# Substitutions in a 75-residue minibinder against ribosomal protein uS8

The surface that the binder covers is a mixed one: strands and loops of the target form a largely nonpolar patch, with positively charged side chains around it. The target is small ribosomal subunit protein uS8, a component of the small ribosomal subunit. All structures and outcomes here are computed, not measured; each verdict on binding is a prediction that rests on scoring a modelled interface.

Target sequence: MVMTDPISDMLTRIRNANTVRHEKLELPASKIKKEIAEILKREGFIRDYEYIEDSKQGVIRIFLKYGSSNERVITGLKRISKPGLRVYAKAGELPRVLGGLGIAIVSTSKGVMTDKEARQQQVGGEVLAYVW

Starting binder sequence: QEPLTPEERRVDREVREDERGLRAMSRRDLEAWLRFLERYLRQMRETGAKAENPDQFSEIELRILMRLIREILRQ

Co-folded model of the target and the binder:
């Protein structure tokens, strides 16, 4: 199978690891995956991430985060814009995902950022994913 | 209204795992989310796009999720 949506692959791997309560997971690195991991760390959805150089594209290691009762911090993930169905939104068009204080991850001309950050900077972009 | 198929009931149970979070949303935000999902479903149907894994919206999932959101908004 040809990998046509690396972001979707990343999200699926996070969901699977999170469901079984793994402490960490590893996936092939890329610029967009590092940017997504940085947002997840900054927003408190993961504990940390690190880049591990290898002879290829490198590896991202993600340290998952759980509550004191082993409860998942990430309760949901959804790939929004994908190959074959690109989804864009203006800064004011993104709904707030407040049911678990969730975020949208948006690729904009000013970088990859959250829906809140995109609103603050008054930019729109491609809606990559929702996390909550 | 037609009863849910076995597959739709399974999806409904999965969607309802987030029901508490959905009910915590303001009406304004929940209505905005519904509009977004309706637009997304329309685009899926127009392009023929389909879910390739559980982290992508399927048409069944969208219909069931929108059904739940409408149910919440009626209360």
């Amino acid at each position: 199978m040809v990998m046509t949506d690396p972001i979707s692959d990343m999200l699926t791997r996070i969901r699977n690891a999170n469901t079984v309560r793994h402490e960490k997971l590893e996936l092939p690195a890329s610029k967009i995956k590092k940017e997504i991991a940085e947002i997840l760390k900054r927003e408190g959805f993961i504990r940390d991430y690190e880049y591990i150089e290898d002879s290829k594209q490198g590896v991202i290691r993600i340290f998952l985060k759980y509550g004191s009762s082993n409860e998942r911090v990430i309760t949901g993930l959804k790939r929004i814009s994908k190959p074959g169905l690109r989804v864009y939104a203006k800064a004011g068009e993104l709904p707030r995902v407040l049911g678990g204080l969730g975020i949208a991850i948006v690729s904009t001309s000013k970088g990859v950022m959250t829906d809140k950050e995109a609103r603050q900077q008054q930019v729109g972009g491609e809606v990559l994913a929702y996390v909550w | 209204q037609e009863p849910l198929t076995p597959e739709e009931r399974r999806v409904d149970r999965e969607v309802r795992e987030d029901e508490r979070g959905l009910r915590a949303m303001s009406r304004r935000d929940l209505e905005a989310w519904l509009r977004f999902l309706e637009r997304y479903l329309r685009q899926m149907r127009e392009t023929g796009a389909k879910a390739e894994n559980p982290d992508q919206f399927s048409e069944i999932e969208l219909r069931i999720l929108m059904r739940l959101i409408r149910e919440i908004l009626r209360q």

In the starting model, helix 2 of the binder crosses the nonpolar patch. Binder Phe36 packs against target Ile80, Val87, Pro95 and Tyr130, with binder Trp33 and Tyr40 on either side. The loop after helix 2 runs along target Lys78, Arg79 and Lys82, and binder Asp55 forms a salt bridge with target Arg15. Binder Glu61, in helix 3, pairs with target Lys78. Each round below applies its substitutions to the parent, the best design so far.

## Round 1: positions 18, 36 and 54

The short version for proline in place of Asp18, histidine in place of Phe36 and isoleucine in place of Pro54: likely much worse binding. The parent stays. The modelled binder shifts to a different pose. Pro18 now touches target Arg86 and Tyr88 instead of hydrogen-bonding to Trp132, His36 sits on target Ser109, and Ile54 has no lasting contact. Histidine, smaller and more polar than phenylalanine, is probably a poor filler for the nonpolar patch, though the three changes cannot be separated.

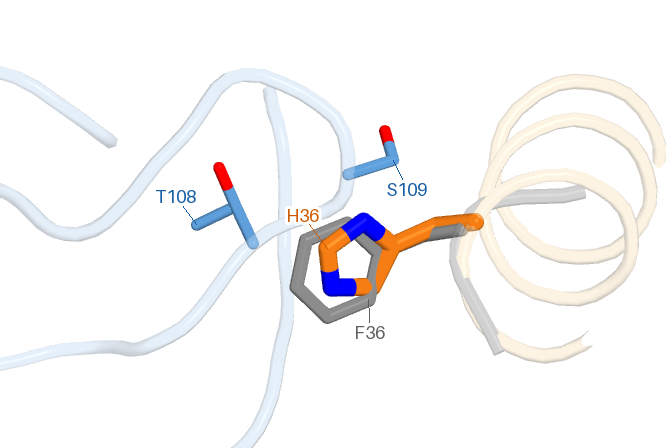
Histidine in place of binder Phe36 near target Thr108 and Ser109, with the old binder laid onto the new pose; old side chain gray, new one orange, target residues blue. Throughout, dashed lines are the polar contacts of just the one model drawn; the text counts only contacts that most of the models share.

## Round 2: positions 25 and 43

Status of phenylalanine in place of Met25 and tyrosine in place of Gln43: predicted affinity falls far below that of the parent, which is kept. In the parent, Met25, in the loop between helices 1 and 2, packs on target Leu98, and Gln43, in helix 2, packs on target Leu85. The variant's placement is too uncertain to read new contacts. Both newcomers are bulky aromatics, which may crowd their sites.

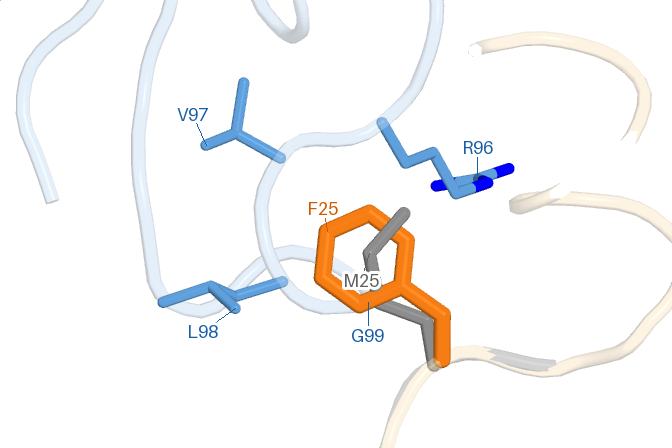
Phenylalanine in place of binder Met25, with target Arg96, Val97, Leu98 and Gly99.

## Round 3: positions 36 and 49

Once leucine replaces Phe36 and lysine replaces Ala49, the binder is predicted to hold the target much more loosely. The parent is unchanged. Phe36 is the aromatic centre of helix 2; Ala49, in the following loop, rests on target Leu85. No trustworthy model shows where the new side chains go. Leucine is nonpolar but lacks the ring, so lost aromatic surface is a plausible cause, as is a charged lysine beside Leu85.

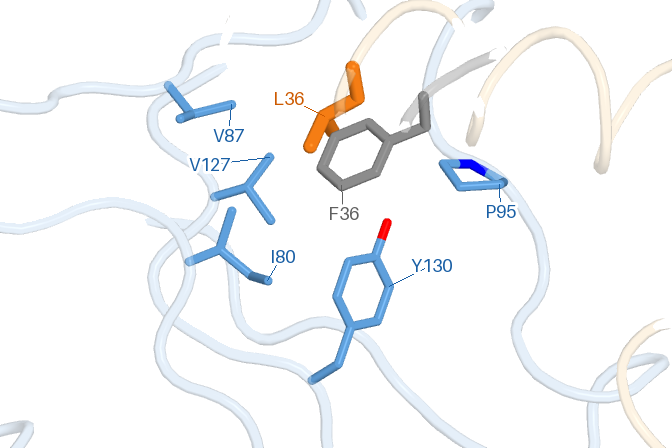
Leucine in place of binder Phe36, with target Ile80, Val87, Pro95, Val127 and Tyr130.

## Round 4: positions 33 and 50

If valine replaces Trp33 and tryptophan replaces Lys50, binding to the target is likely to be poorer, and the parent remains. Val33, in helix 2, still touches target Pro95 but no longer reaches Tyr130. In the loop, Trp50 keeps the backbone hydrogen bond to target Lys82. Binder Met44 gains packing on target Leu85, and Ala49 gains a backbone hydrogen bond to Lys82. The smaller side chain at position 33 probably costs contact area that these gains do not repay.

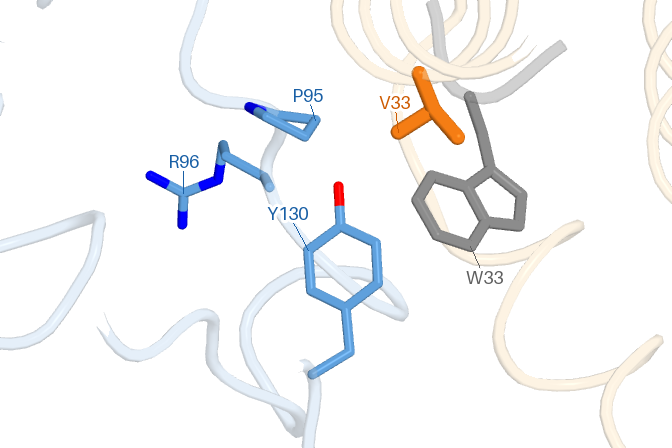
Valine in place of binder Trp33, with target Pro95, Arg96 and Tyr130.

## Round 5: positions 36 and 55

Given proline in place of Phe36 and lysine in place of Asp55, the variant is expected to fall far short of the parent, which carries on. Asp55, in the loop, bonds to target Thr12, pairs with Arg15 and meets Arg79 backbone to backbone. The new interface cannot be modelled with confidence. Lysine reverses the charge facing Arg15, and proline is a poor fit within a helix; either could plausibly do the harm.

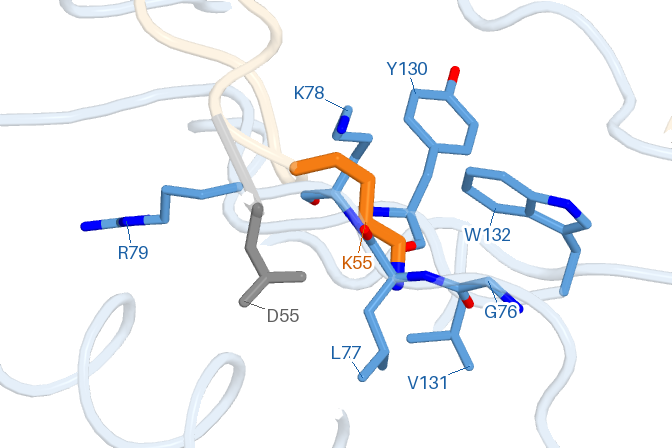
Lysine in place of binder Asp55, laid onto the earlier design's pose, with target residues including Lys78, Arg79 and Trp132.

## Round 6: positions 21 and 40

The short version for alanine in place of Gly21 and tryptophan in place of Tyr40: likely much worse binding. The parent holds. Ala21, in helix 1, gains packing on target Leu98. Trp40, in helix 2, keeps target Ile80 and Val87 but loses Leu85 and the hydrogen bond to the backbone of Ile80. Binder Asp29 gains a salt bridge with target Arg96, while Phe36 slips off Ile80. The missing hydrogen bond at position 40 is a likely part of the cost.

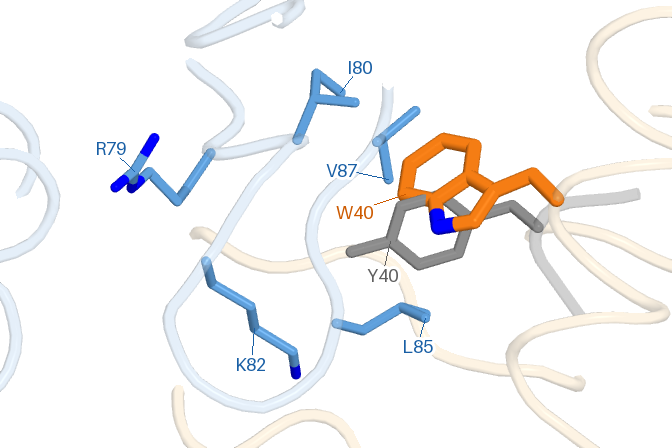
Tryptophan in place of binder Tyr40, with target Arg79, Ile80, Lys82, Leu85 and Val87.

## Round 7: positions 43 and 57

Status of leucine in place of Gln43 and asparagine in place of Phe57: predicted affinity is far lower than the parent's, so the parent stays. Phe57, in the loop, packs on target Lys78 and Ile80, and Gln43 on Leu85. The variant yields no dependable set of contacts. Asparagine is small and polar, so it probably gives up much of the nonpolar packing at position 57, but leucine's share is unknown.

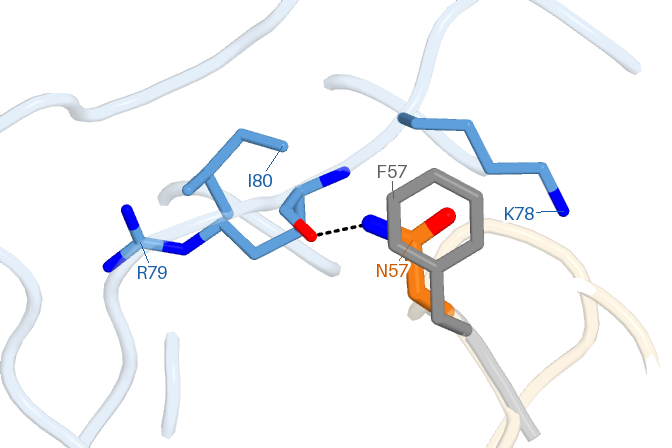
Asparagine in place of binder Phe57, with target Lys78, Arg79 and Ile80.

## Round 8: positions 44, 50 and 53

Once tyrosine replaces both Met44 and Lys50 and serine replaces Asn53, the binder is predicted to grip the target much more weakly. The parent is retained. Met44 only grazes target Leu85, Lys50 bonds to target Lys82 through its backbone, and Asn53 hydrogen-bonds to target Ser8. With the variant's pose unsettled, the contacts do not show which change matters. Serine's shorter side chain may fail to reach Ser8.

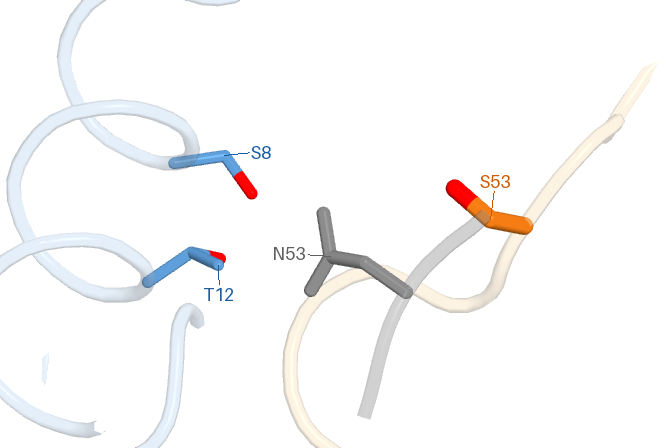
Serine in place of binder Asn53, laid onto the earlier design's pose, with target Ser8 and Thr12.

## Round 9: positions 51 and 57

If leucine replaces Ala51 and tyrosine replaces Phe57, binding to the target is likely to be poorer; neither is carried forward. Yet Tyr57 keeps its packing on target Lys78 and Ile80, and Leu51 makes only the same slight contact with Lys82 as alanine did. Binder Asp29 even gains a salt bridge with target Arg96, and Asn53 a hydrogen bond to Thr12. The contacts do not explain this result.

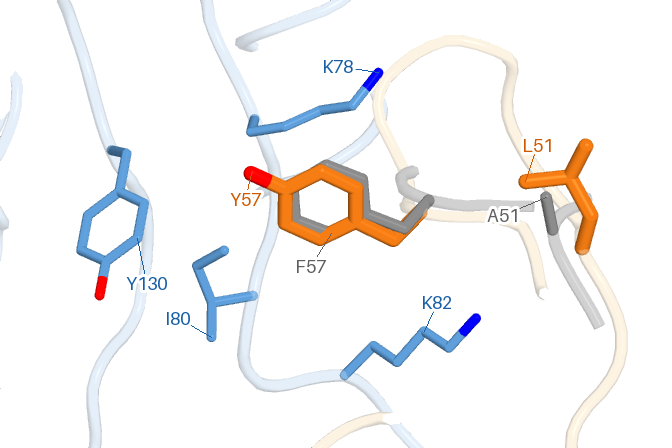
Tyrosine in place of binder Phe57 and leucine in place of Ala51, with target Lys78, Ile80, Lys82 and Tyr130.

## Round 10: positions 25 and 50

Given asparagine in place of Met25 and glutamine in place of Lys50, the variant is expected to match the parent, which is kept. Asn25 trades firm packing on target Leu98 for light touches on Arg96, Val97, Leu98 and Gly99. Gln50 keeps the backbone hydrogen bond to target Lys82. That bond does not depend on the side chain, which probably helps position 50 accept the change.

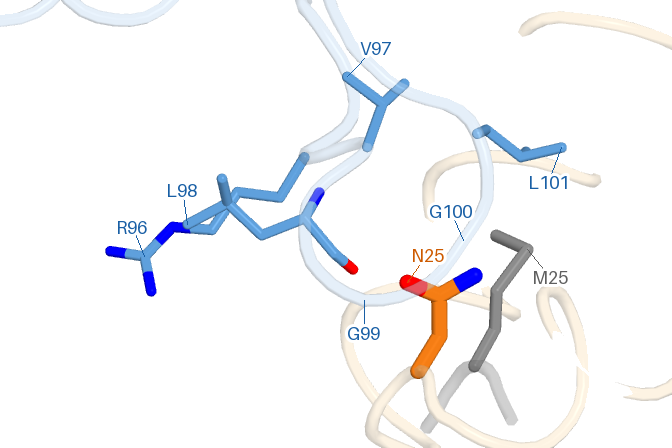
Asparagine in place of binder Met25, with target residues from Arg96 to Leu101.

## Round 11: positions 22 and 55

The short version for glutamate in place of both Leu22 and Asp55: likely much worse binding. The parent is unaltered. Leu22, in helix 1, lies lightly against target Gly99, while Asp55 engages Thr12, Arg15 and Arg79. The model gives no reliable view of either glutamate. A charge replacing nonpolar Leu22 is one plausible problem; at position 55 the charge is the same but the side chain is longer.

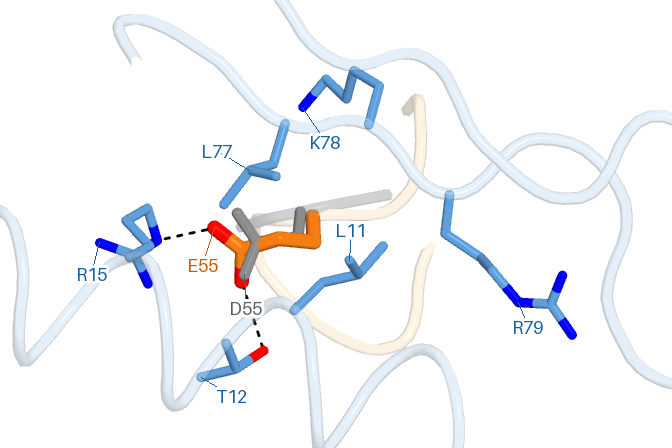
Glutamate in place of binder Asp55, with target Leu11, Thr12, Arg15, Leu77, Lys78 and Arg79.

## Round 12: positions 43 and 55

Status of valine in place of Gln43 and glutamate in place of Asp55: predicted affinity is below the parent's, and the parent continues. Here Glu55 can be seen: it keeps the salt bridge with target Arg15 and the backbone pairing with Arg79, but exchanges the hydrogen bond to Thr12 for packing. Val43 still packs on Leu85. New contacts appear at binder Met44, Glu52 and Gln56. The longer acid may suit Thr12 less well, though valine may also contribute.

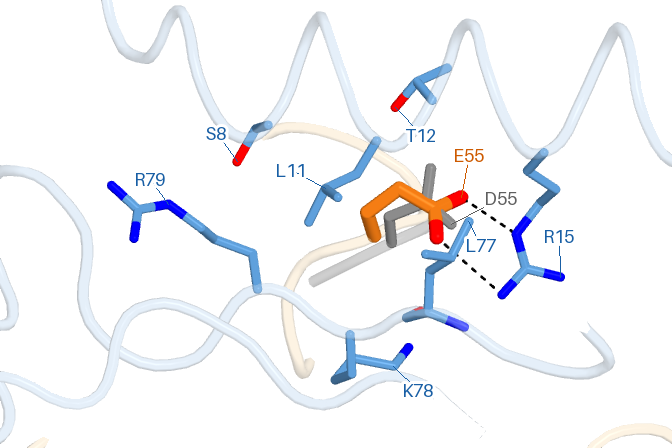
Glutamate in place of binder Asp55, with target residues including Ser8, Thr12, Arg15 and Arg79.

## Round 13: positions 32 and 54

Once glutamine replaces Ala32 and glutamate replaces Pro54, the binder is predicted to hold the target more tightly. Both substitutions enter the new parent. Gln32, in helix 2, hydrogen-bonds to the backbone of target Gly92 and packs on Glu93 and Pro95. Glu54, in the loop, adds a salt bridge with target Arg15 while keeping the backbone bond to Lys78. Binder Asp29 also pairs with target Arg96, although binder Arg28 now lies near that same positive charge. Added polar and charged pairing probably helps; the shares are not separable.

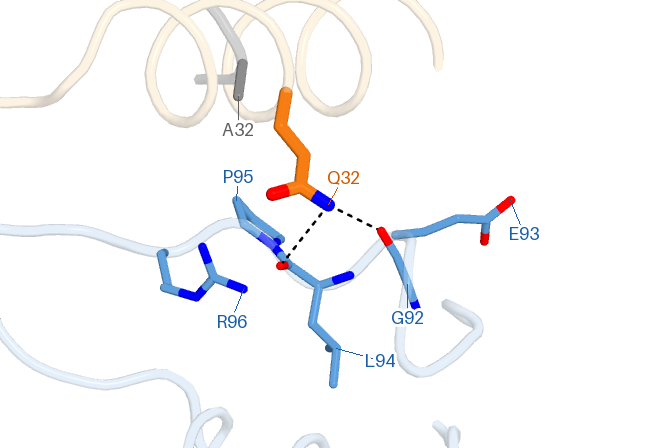
Glutamine in place of binder Ala32, with target Gly92, Glu93, Leu94, Pro95 and Arg96.

## Round 14: positions 18 and 32

If alanine replaces Asp18 and glutamate replaces Gln32, binding to the target is likely to be poorer, so the round 13 parent stays. Ala18, in helix 1, loses the hydrogen bond to target Trp132. Glu32 loses the one to the backbone of Gly92 and only skims its neighbours. A negative side chain near target Glu93 is probably unwelcome, but the loss at position 18 may matter too.

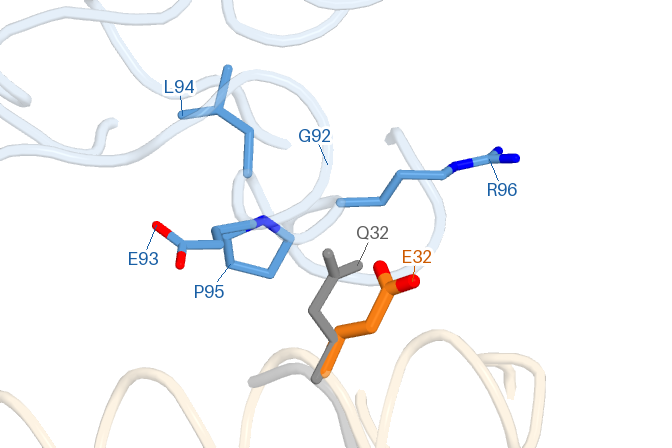
Glutamate in place of binder Gln32, with target Gly92, Glu93, Leu94, Pro95 and Arg96.

## Round 15: positions 17, 47 and 57

Given lysine in place of Glu17, alanine in place of Thr47 and tyrosine in place of Phe57, the variant is expected to surpass the parent. All three are carried forward. Lys17, in helix 1, touches nothing on the target, Ala47 keeps threonine's faint contacts with Gly84 and Leu85, and Tyr57 still packs on Lys78 and Ile80. The gains lie elsewhere: binder Trp33 reaches target Arg96 and Val97, and Met44 packs on Leu85. The contacts do not say which substitution is responsible.

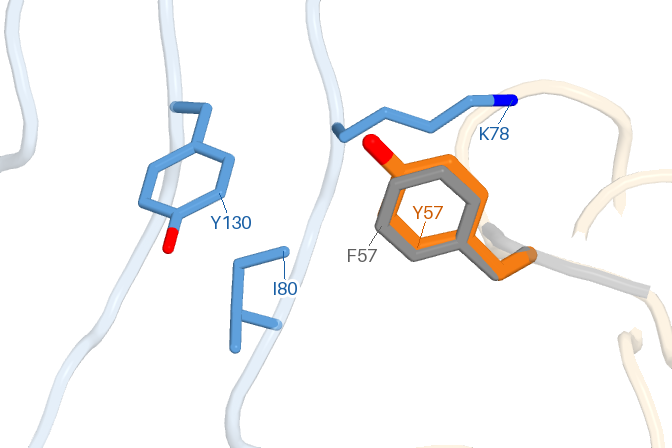
Tyrosine in place of binder Phe57, with target Lys78, Ile80 and Tyr130.

## Round 16: positions 36 and 57

The short version for tyrosine in place of Phe36 and tryptophan in place of Tyr57: likely worse binding. The round 15 parent remains. Tyr36 gains a hydrogen bond to target Tyr130 but no longer packs on Ile80 or Val87. Trp57 adds packing on Tyr130. Binder Arg39 loses its salt bridge with target Glu93 and its bond to the backbone of Tyr88. A more polar ring at position 36 probably suits the nonpolar patch less well.

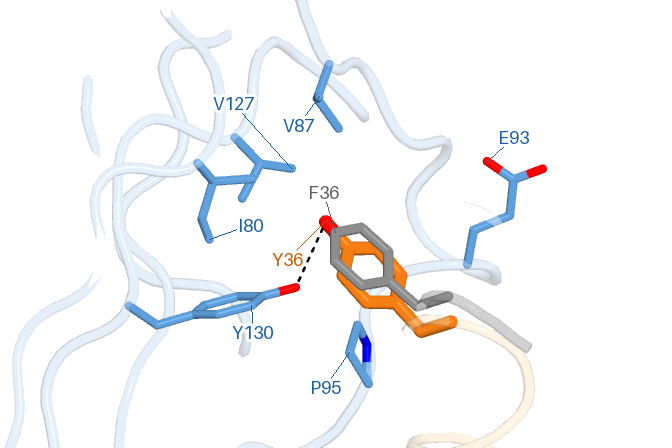
Tyrosine in place of binder Phe36, with target Ile80, Val87, Glu93, Pro95, Val127 and Tyr130.

## Round 17: positions 29 and 61

Status of leucine in place of Asp29 and aspartate in place of Glu61: predicted affinity drops far below the parent's, and the parent is kept. Leu29, in helix 2, still packs on target Arg96 but cannot form the salt bridge. Asp61, in helix 3, is left with a faint contact to Lys78 where glutamate had a salt bridge. Binder Gln43 gains a bond to the backbone of target Arg86. Two weakened charge pairs offer a likely explanation.

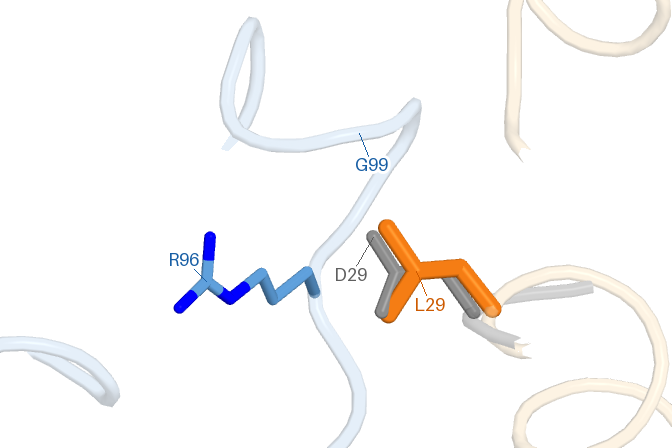
Leucine in place of binder Asp29, with target Arg96 and Gly99.

## Round 18: positions 39 and 61

Once glutamate replaces Arg39 and tyrosine replaces Glu61, the binder is predicted to hold the target far more loosely. The parent survives intact. Arg39, in helix 2, pairs with target Glu93 and bonds to the backbone of Tyr88; Glu61 pairs with Lys78. The variant's contacts cannot be assigned reliably. Glutamate would set negative against negative at Glu93, and tyrosine removes the charge that answers Lys78, so both are plausible causes.

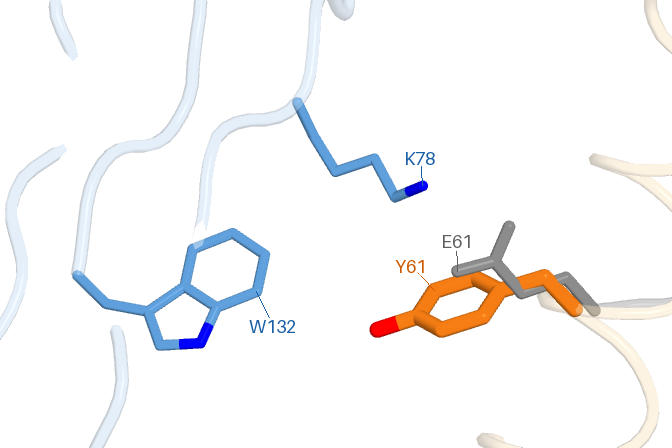
Tyrosine in place of binder Glu61, laid onto the earlier design's pose, with target Lys78 and Trp132.

## Round 19: positions 21 and 32

If alanine replaces Gly21 and valine replaces Gln32, binding to the target is likely to be better, and both join the parent. Ala21 packs on target Leu98, where binder Asp18 and Trp33 now gather as well. Val32 gives up the bond to the backbone of Gly92 and rests on Glu93. Binder Phe36 adds Val127, while Trp33 leaves Tyr130 and Arg39 loses its bond to the Tyr88 backbone. Extra nonpolar contact around Leu98 probably outweighs the lost polar ones.

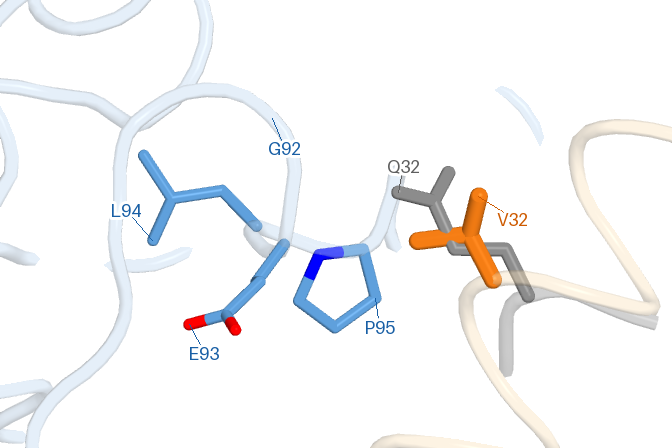
Valine in place of binder Gln32, with target Gly92, Glu93, Leu94 and Pro95.

## The final design

The round 19 variant is the overall best, and its predicted binding is far better than that of the starting design. It combines the substitutions of rounds 13, 15 and 19, with valine finally at position 32.

Final binder sequence: QEPLTPEERRVDREVRKDERALRAMSRRDLEVWLRFLERYLRQMREAGAKAENEDQYSEIELRILMRLIREILRQ

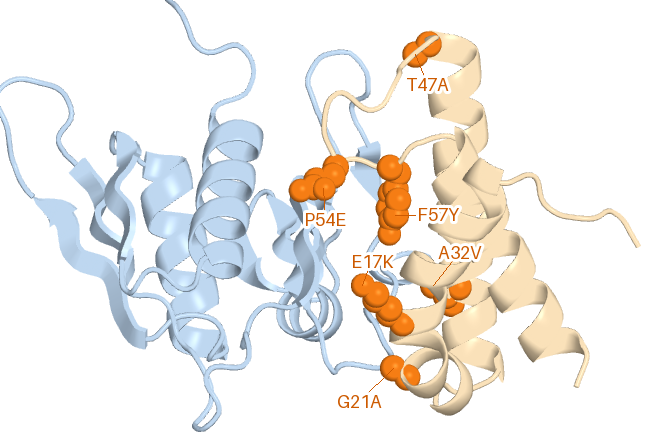
The whole final complex, target pale blue and binder pale orange, with the side chains that differ from the start as orange spheres.

## What this target wants from a binder

The predictions favor a large, nonpolar aromatic at position 36, over target Ile80, Val87, Pro95 and Tyr130. Histidine, leucine, proline and tyrosine there all accompany losses, though always alongside another change. Trp33 and Tyr40 appear to support it: valine and tryptophan, respectively, come with poorer predictions. Around target Leu98, small or nonpolar side chains look useful, and Ala21 fits there in the final design, although it also appears in a losing pair. Position 25 seems more tolerant, since asparagine is about neutral in combination.

Around the patch, charge should be matched. The predictions favor acids at positions 54 and 55 facing target Arg15, at 29 facing Arg96 and at 61 facing Lys78, with Arg39 facing Glu93. Length may matter too: aspartate looks preferable at 55 and glutamate at 61. Asp18, which bonds to target Trp132, is also worth keeping.

Position 32 accepts glutamine or valine in winning pairs, while glutamate, near target Glu93, appears in a losing one. At position 57 an aromatic seems sensible, but tyrosine appears in both a winning and a losing set, so its own effect is unsettled. Gln43 is best left alone, as tyrosine, leucine and valine all coincide with losses.

The things to avoid are polar or undersized replacements at the centre of the patch, like charges facing each other, and the assumption that a preserved contact guarantees preserved binding.